Researcher: The target is a bacterial (S)-ureidoglycine aminohydrolase cupin domain-containing protein, and the site lies mostly on its strands.

Target sequence: MIFITKNHLSSKSPKVSYLDKSDLIYGNPEHRSWILDEAKNGAKFGIWESQTGKWKFSINHWEYCRILEGKSIITDQKTGKSFTVKAGDSFVLQPGFSGIWEALEKTKKEFIAQ

Starting 82-residue minibinder: GEEEERRRDLRFLRSAVRFLLALLADPNFTEEQMKVLVSKLAEFASFDPELKKAFQEMEGLNKEEAKKKAEEIKKMIEKKLQ

Co-folded model of the target and the binder:
Amino acid sequence: MIFITKNHLSSKSPKVSYLDKSDLIYGNPEHRSWILDEAKNGAKFGIWESQTGKWKFSINHWEYCRILEGKSIITDQKTGKSFTVKAGDSFVLQPGFSGIWEALEKTKKEFIAQ
Amino acid sequence: GEEEERRRDLRFLRSAVRFLLALLADPNFTEEQMKVLVSKLAEFASFDPELKKAFQEMEGLNKEEAKKKAEEIKKMIEKKLQ
Repeated sequence: MIFITKNHLSSKSPKVSYLDKSDLIYGNPEHRSWILDEAKNGAKFGIWESQTGKWKFSINHWEYCRILEGKSIITDQKTGKSFTVKAGDSFVLQPGFSGIWEALEKTKKEFIAQ
Repeated sequence: GEEEERRRDLRFLRSAVRFLLALLADPNFTEEQMKVLVSKLAEFASFDPELKKAFQEMEGLNKEEAKKKAEEIKKMIEKKLQ
């Protein structure tokens, strides 16, 4: 199956987390992640979910993303450009990306992190 | 053991190919992005030369051709997991 169904996720417990205050711009969104498959070298396939809010983030890995639900705006700190992403949209975050994620509504994505 | 690790890696590749198929259906997913992801999947598939070669062959394809190849790779993986 290409897409994760609600029943598939209900069989697994998510990791629940909140952001450090120093990264928050507004809100206090609960983040949930499900690691559904993991390769020997540590590459992961999973689902991530955020409630509404806005926060700074950075990554040091490749992450291939597809939005399943909701709408968010991602702003690249280096260029200042913003990208609106909604259900059905895909994007890639490269190692060293630093920016801002604004979840305009509850946002769910599937991802491969490398 | 070794067989458990191999099956874990096969399950990861199965999930990754299903995700790749979803990305290939997205008009915003570019051939450049596809080549990067497929190259990394070929590297992950080094434990299985048949799968590695199949992913490498995908690097030279357009998105329509890549969809067909990815379906073939998905079937290859599913057979290996039986």

Modeller: Two binder helices cover that site. Every structure and outcome here is a prediction, with no measured affinity behind it. Each trial is compared with the parent, the best design so far.

Researcher: Binder E5 forms a salt bridge with target K40, and binder R11 grazes target D37. Does binding rise after E5R+R11Y?

Modeller: No, predicted binding falls, and the binder cannot be placed reliably. Arginine may repel target K40, but either swap could be responsible.

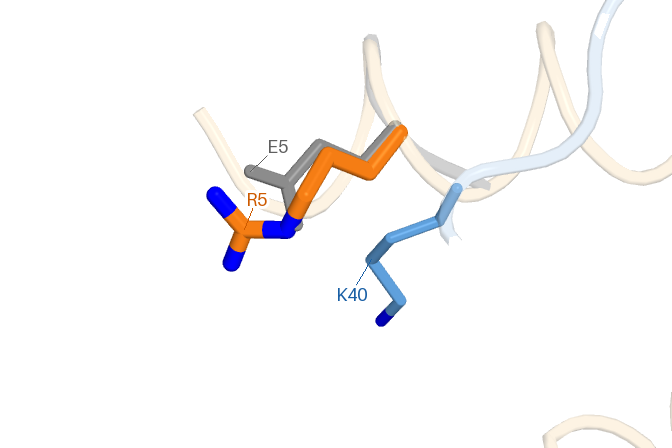
E5R overlaid on the parent's pose near target K40, with the old side chain gray, the new orange and target residues blue. In every panel, a dashed line is a polar contact in that particular model; the text counts only contacts that most of the models share.

Researcher: Binder F12 rests on target D37, E38, A39 and A43 to F45, while binder D26 hydrogen-bonds to target S90. What does F12L+D26V do?

Modeller: It loosens the modelled interaction and leaves the pose uncertain. Leucine offers less surface, and valine's side chain cannot hydrogen-bond, so both are suspects.

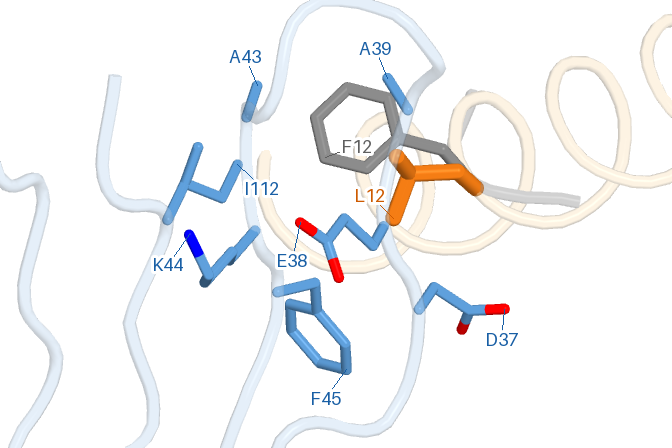
F12L overlaid on the parent's pose, with target D37 to A39 and A43 to F45.

Researcher: Binder D9 hydrogen-bonds to the target's K40 backbone, and binder A16 brushes target I112. Should D9E+A16H be avoided?

Modeller: Yes, predicted binding drops, with no dependable pose. Glutamate may overreach the hydrogen bond, or histidine may crowd the strands.

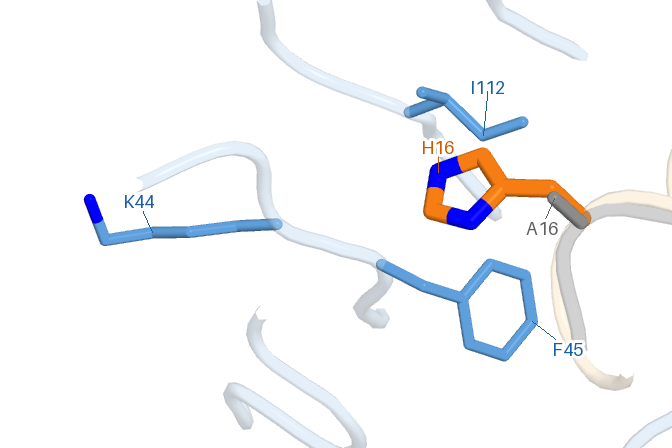
A16H overlaid on the parent's pose, with target K44, F45 and I112.

Researcher: Binder L23 lies against target R66. Does L23M raise binding?

Modeller: No, the prediction stays flat. Methionine meets target Y64 and S90 instead, and binder R18 leaves target I2, apparently an even trade.

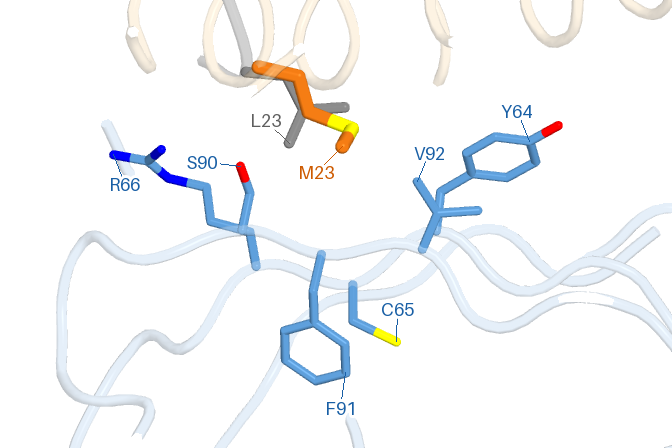
L23M with target Y64, R66, S90 and V92.

Researcher: What does E5G do, given binder E5's salt bridge to target K40?

Modeller: Nothing notable; the computed interaction holds. Glycine hardly reaches target K40, and binder D9 replaces R8 against that lysine. The bridge seems dispensable here.

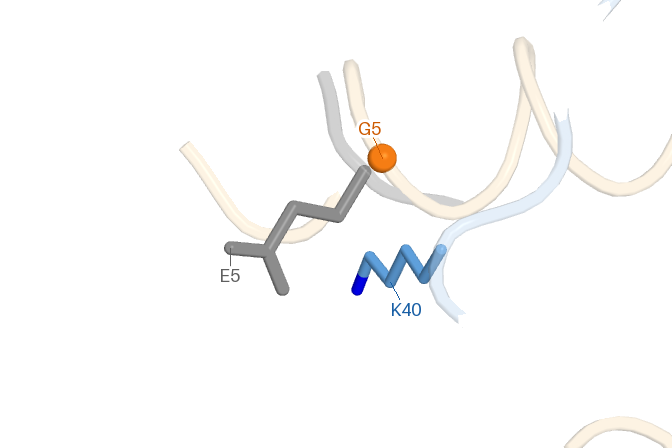
E5G beside target K40.

Researcher: Binder S15 hydrogen-bonds to target D37 and touches F45; binder Q33 contacts target V92. Should S15R+Q33H be avoided?

Modeller: No, it greatly boosts predicted binding and becomes the parent. R15 forms a salt bridge with target D37 and lies along L36 and F45, while H33 only skims target Y64. Binder K40 also gains a hydrogen bond to target Q114. Arginine's charge and reach are the likelier cause, though neither swap is tested alone.

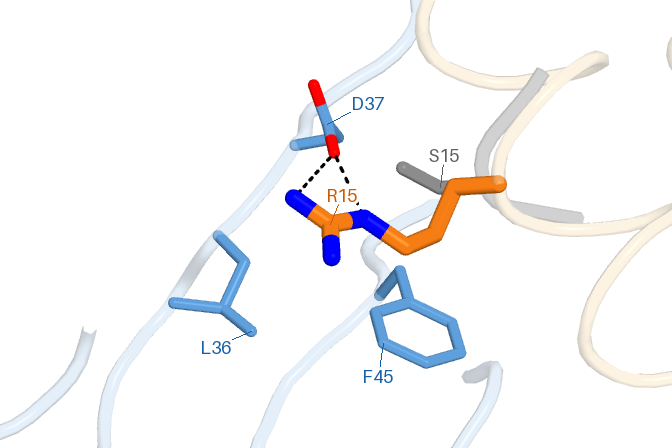
S15R with target L36, D37 and F45.

Researcher: Binder R8 touches target E38, and binder F19 sits among target F45, Y64, R66, E110 and I112. Does binding rise after R8K+F19K?

Modeller: No, it falls steeply in the prediction, and no trustworthy pose emerges. R8K keeps its charge, so the likelier problem is burying lysine in a partly hydrophobic patch beside target R66.

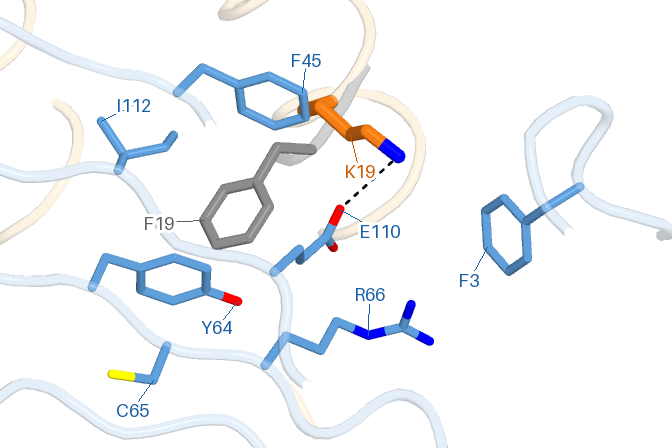
F19K with target F45, Y64, R66, E110 and I112.

Researcher: What does F19L alone do in that patch?

Modeller: It loosens the modelled interaction sharply. Leucine touches the same target residues, so the contacts don't explain the loss. Its short, branched shape may fit poorly.

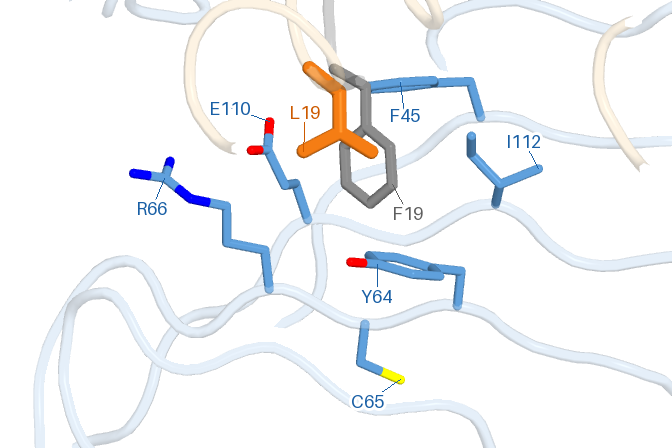
F19L with target F45, Y64, R66, E110 and I112.

Researcher: Binder F12 still covers target D37 to A39 and A43 to F45, and binder L41 just reaches target I112. Should F12W+L41V be avoided?

Modeller: Yes, predicted binding drops heavily, and the placement is unreliable. Tryptophan may be too bulky, though valine could also unsettle the binder's second helix.

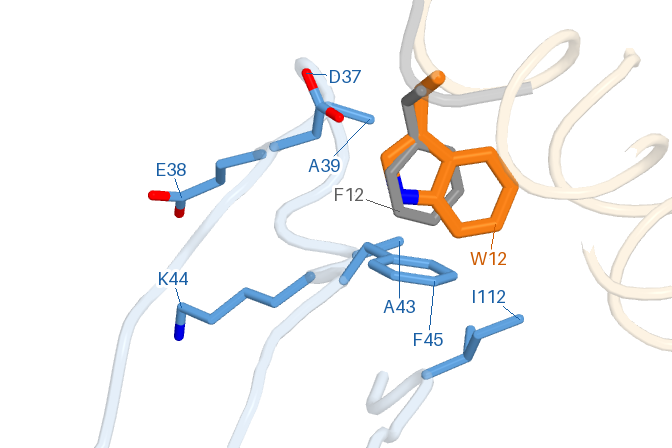
F12W with target D37 to A39 and A43 to F45.

Researcher: Back at binder F19, between target F45, Y64, R66, E110 and I112, does F19M raise binding?

Modeller: Yes, predicted binding rises, and M19 is carried forward. Its neighbours are unchanged, but a flexible, unbranched chain may settle among them better than a rigid ring or leucine's fork.

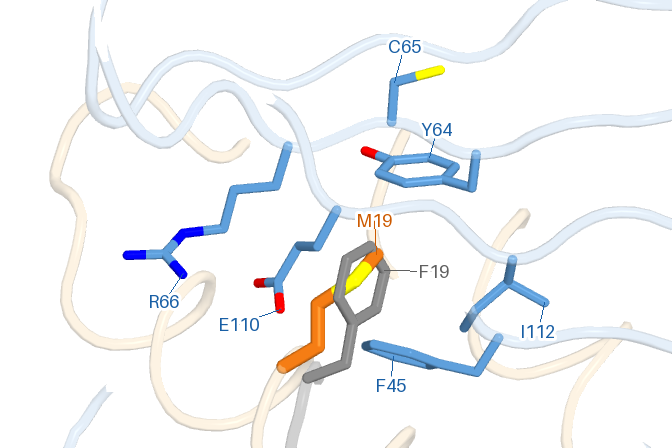
F19M with target F45, Y64, R66, E110 and I112.

Researcher: Binder L23 touches target R66, while binder K40 leans on target W62 and hydrogen-bonds to Q114. What does L23M+K40R do?

Modeller: It greatly loosens the predicted interaction. M23 again shifts to target Y64 and S90, and binder M19 loses Y64. R40 touches target Q114 but gives up the hydrogen bond and W62. L23M was neutral in an earlier parent, which points toward K40R without proving it.

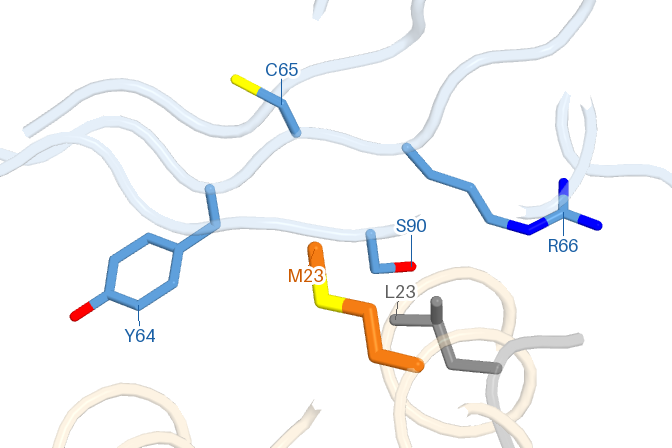
L23M with target Y64, R66 and S90.

Researcher: Binder E5 pairs with target K40, and binder M19 fills the patch around target F45 and I112. Should E5M+M19F be avoided?

Modeller: Yes, computed binding drops a long way. M5 touches target K40 without a salt bridge, and F19 keeps methionine's neighbours. Undoing the earlier gain at binder position 19 probably contributes, and the lost charge may too.

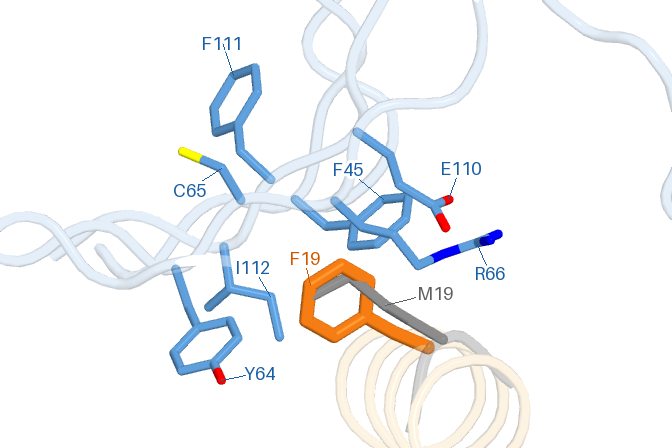
M19F with target F45, Y64, R66, E110 and I112.

Researcher: Binder F12 now also reaches target I112, and binder L23 still meets target R66. Does binding rise after F12M+L23K?

Modeller: No, the prediction is far weaker and the pose doubtful. Methionine lacks the ring's flat face, and lysine may repel target R66.

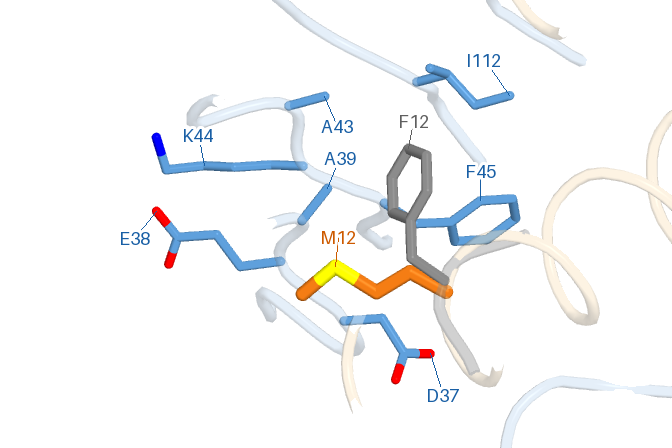
F12M overlaid on the parent's pose, with target A39, A43, F45 and I112.

Researcher: What does F12G+F29Y do? Binder F12 has that broad footprint, while binder F29 grazes target Y64 and S90.

Modeller: It loosens the modelled interaction severely, with no credible placement. Glycine probably leaves a cavity and weakens the helix, though tyrosine's share is unknown.

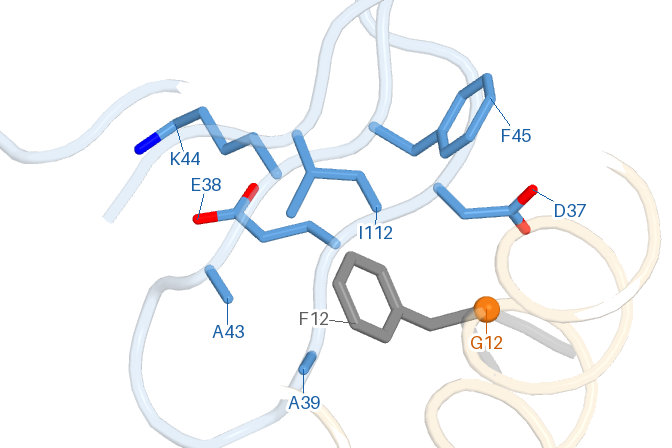
F12G overlaid on the parent's pose, with target A39, A43, F45 and I112.

Researcher: Should E5Q+F12N be avoided, with binder E5 bridging to target K40 and binder F12 seated by target A39 and F45?

Modeller: Yes, predicted binding drops sharply, and the pose is again uncertain. Even glycine was tolerated at binder position 5 earlier, so small, polar asparagine is the stronger suspect.

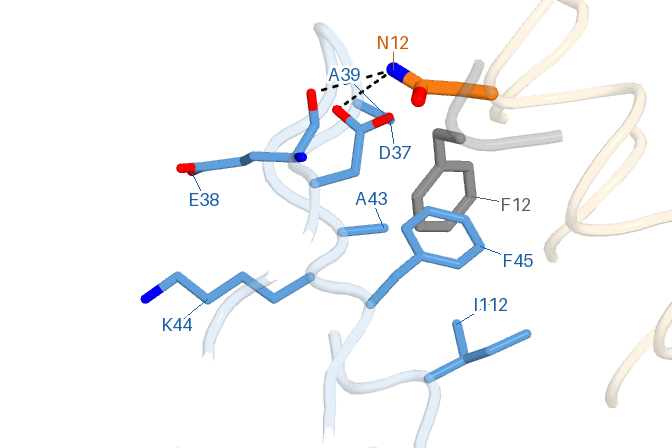
F12N with target A39, A43, F45 and I112.

Researcher: Binder E5 retains its bridge, and binder D26 now only brushes target G88 and D89. Does E5D+D26M raise binding?

Modeller: Yes, it rises in the prediction, giving a new parent. D5 keeps the salt bridge to target K40, M26 settles against target G88, and binder N28 gains a hydrogen bond to target D89. Removing a negative charge near D89 may help, but the swaps can't be credited separately.

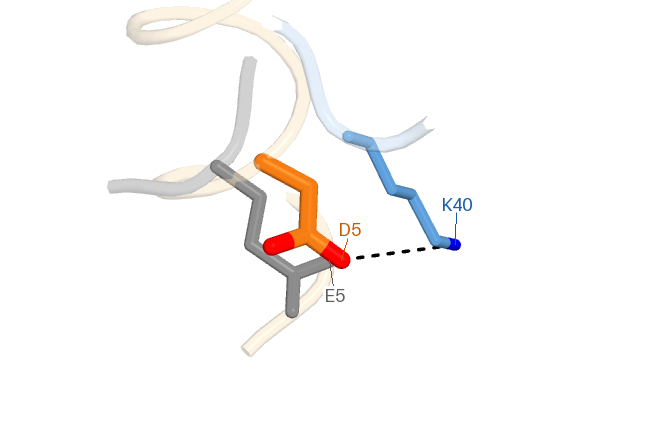
E5D beside target K40.

Researcher: Binder R15 pairs with target D37 and touches L36 and F45; binder M19 contacts target F45, R66, E110 and I112. What does R15H+M19I do?

Modeller: It loosens the predicted interaction greatly. H15 keeps only target F45, while I19 trades target R66 for F3. Both the lost salt bridge and isoleucine's branching plausibly cost binding.

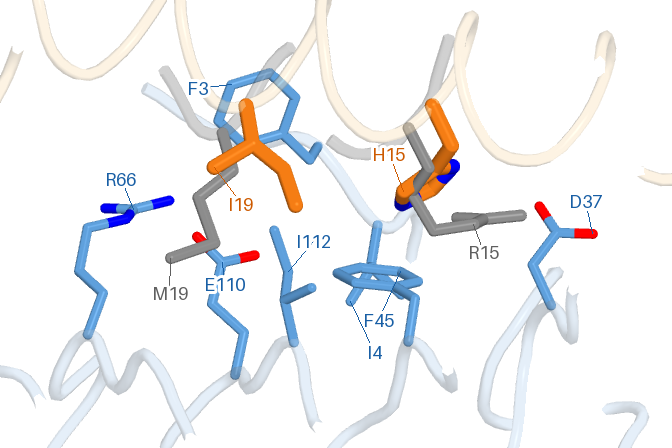
R15H+M19I with target F3, D37, F45, R66, E110 and I112.

Researcher: Which design comes out best?

Modeller: The one carrying E5D+S15R+F19M+D26M+Q33H. Its predicted binding is far better than the start's, and its interface is modelled with confidence.

Final sequence: GEEEDRRRDLRFLRRAVRMLLALLAMPNFTEEHMKVLVSKLAEFASFDPELKKAFQEMEGLNKEEAKKKAEEIKKMIEKKLQ

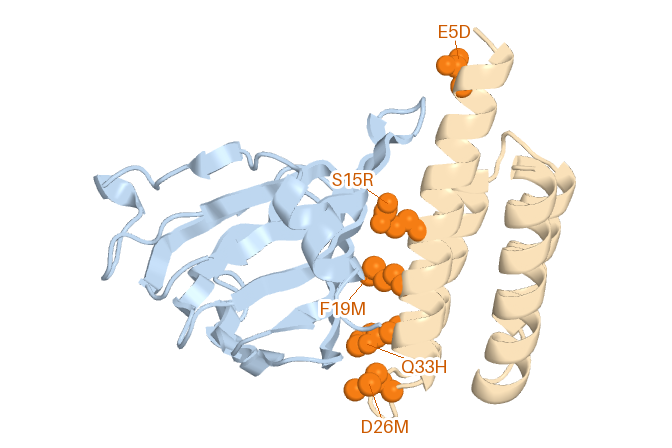
The final complex, with the target pale blue, the binder pale orange and side chains changed from the start as orange spheres.

Researcher: What does this target want from a binder?

Modeller: The predictions favor a first helix with phenylalanine at 12 over target A39, A43 and F45, arginine at 15 against target D37, and flexible methionine at 19 between target F45, R66 and I112. Every replacement of binder F12 fares worse, though always alongside another swap.

Around that core, they favor keeping binder D9 by the target's K40 backbone, and binder K40 by target W62 and Q114. The best design also pairs aspartate at binder position 5, where charge seems optional, with methionine at 26 near target G88. They argue against branched side chains at binder position 19 and, more tentatively, against lysine at 19 or 23, close to target R66.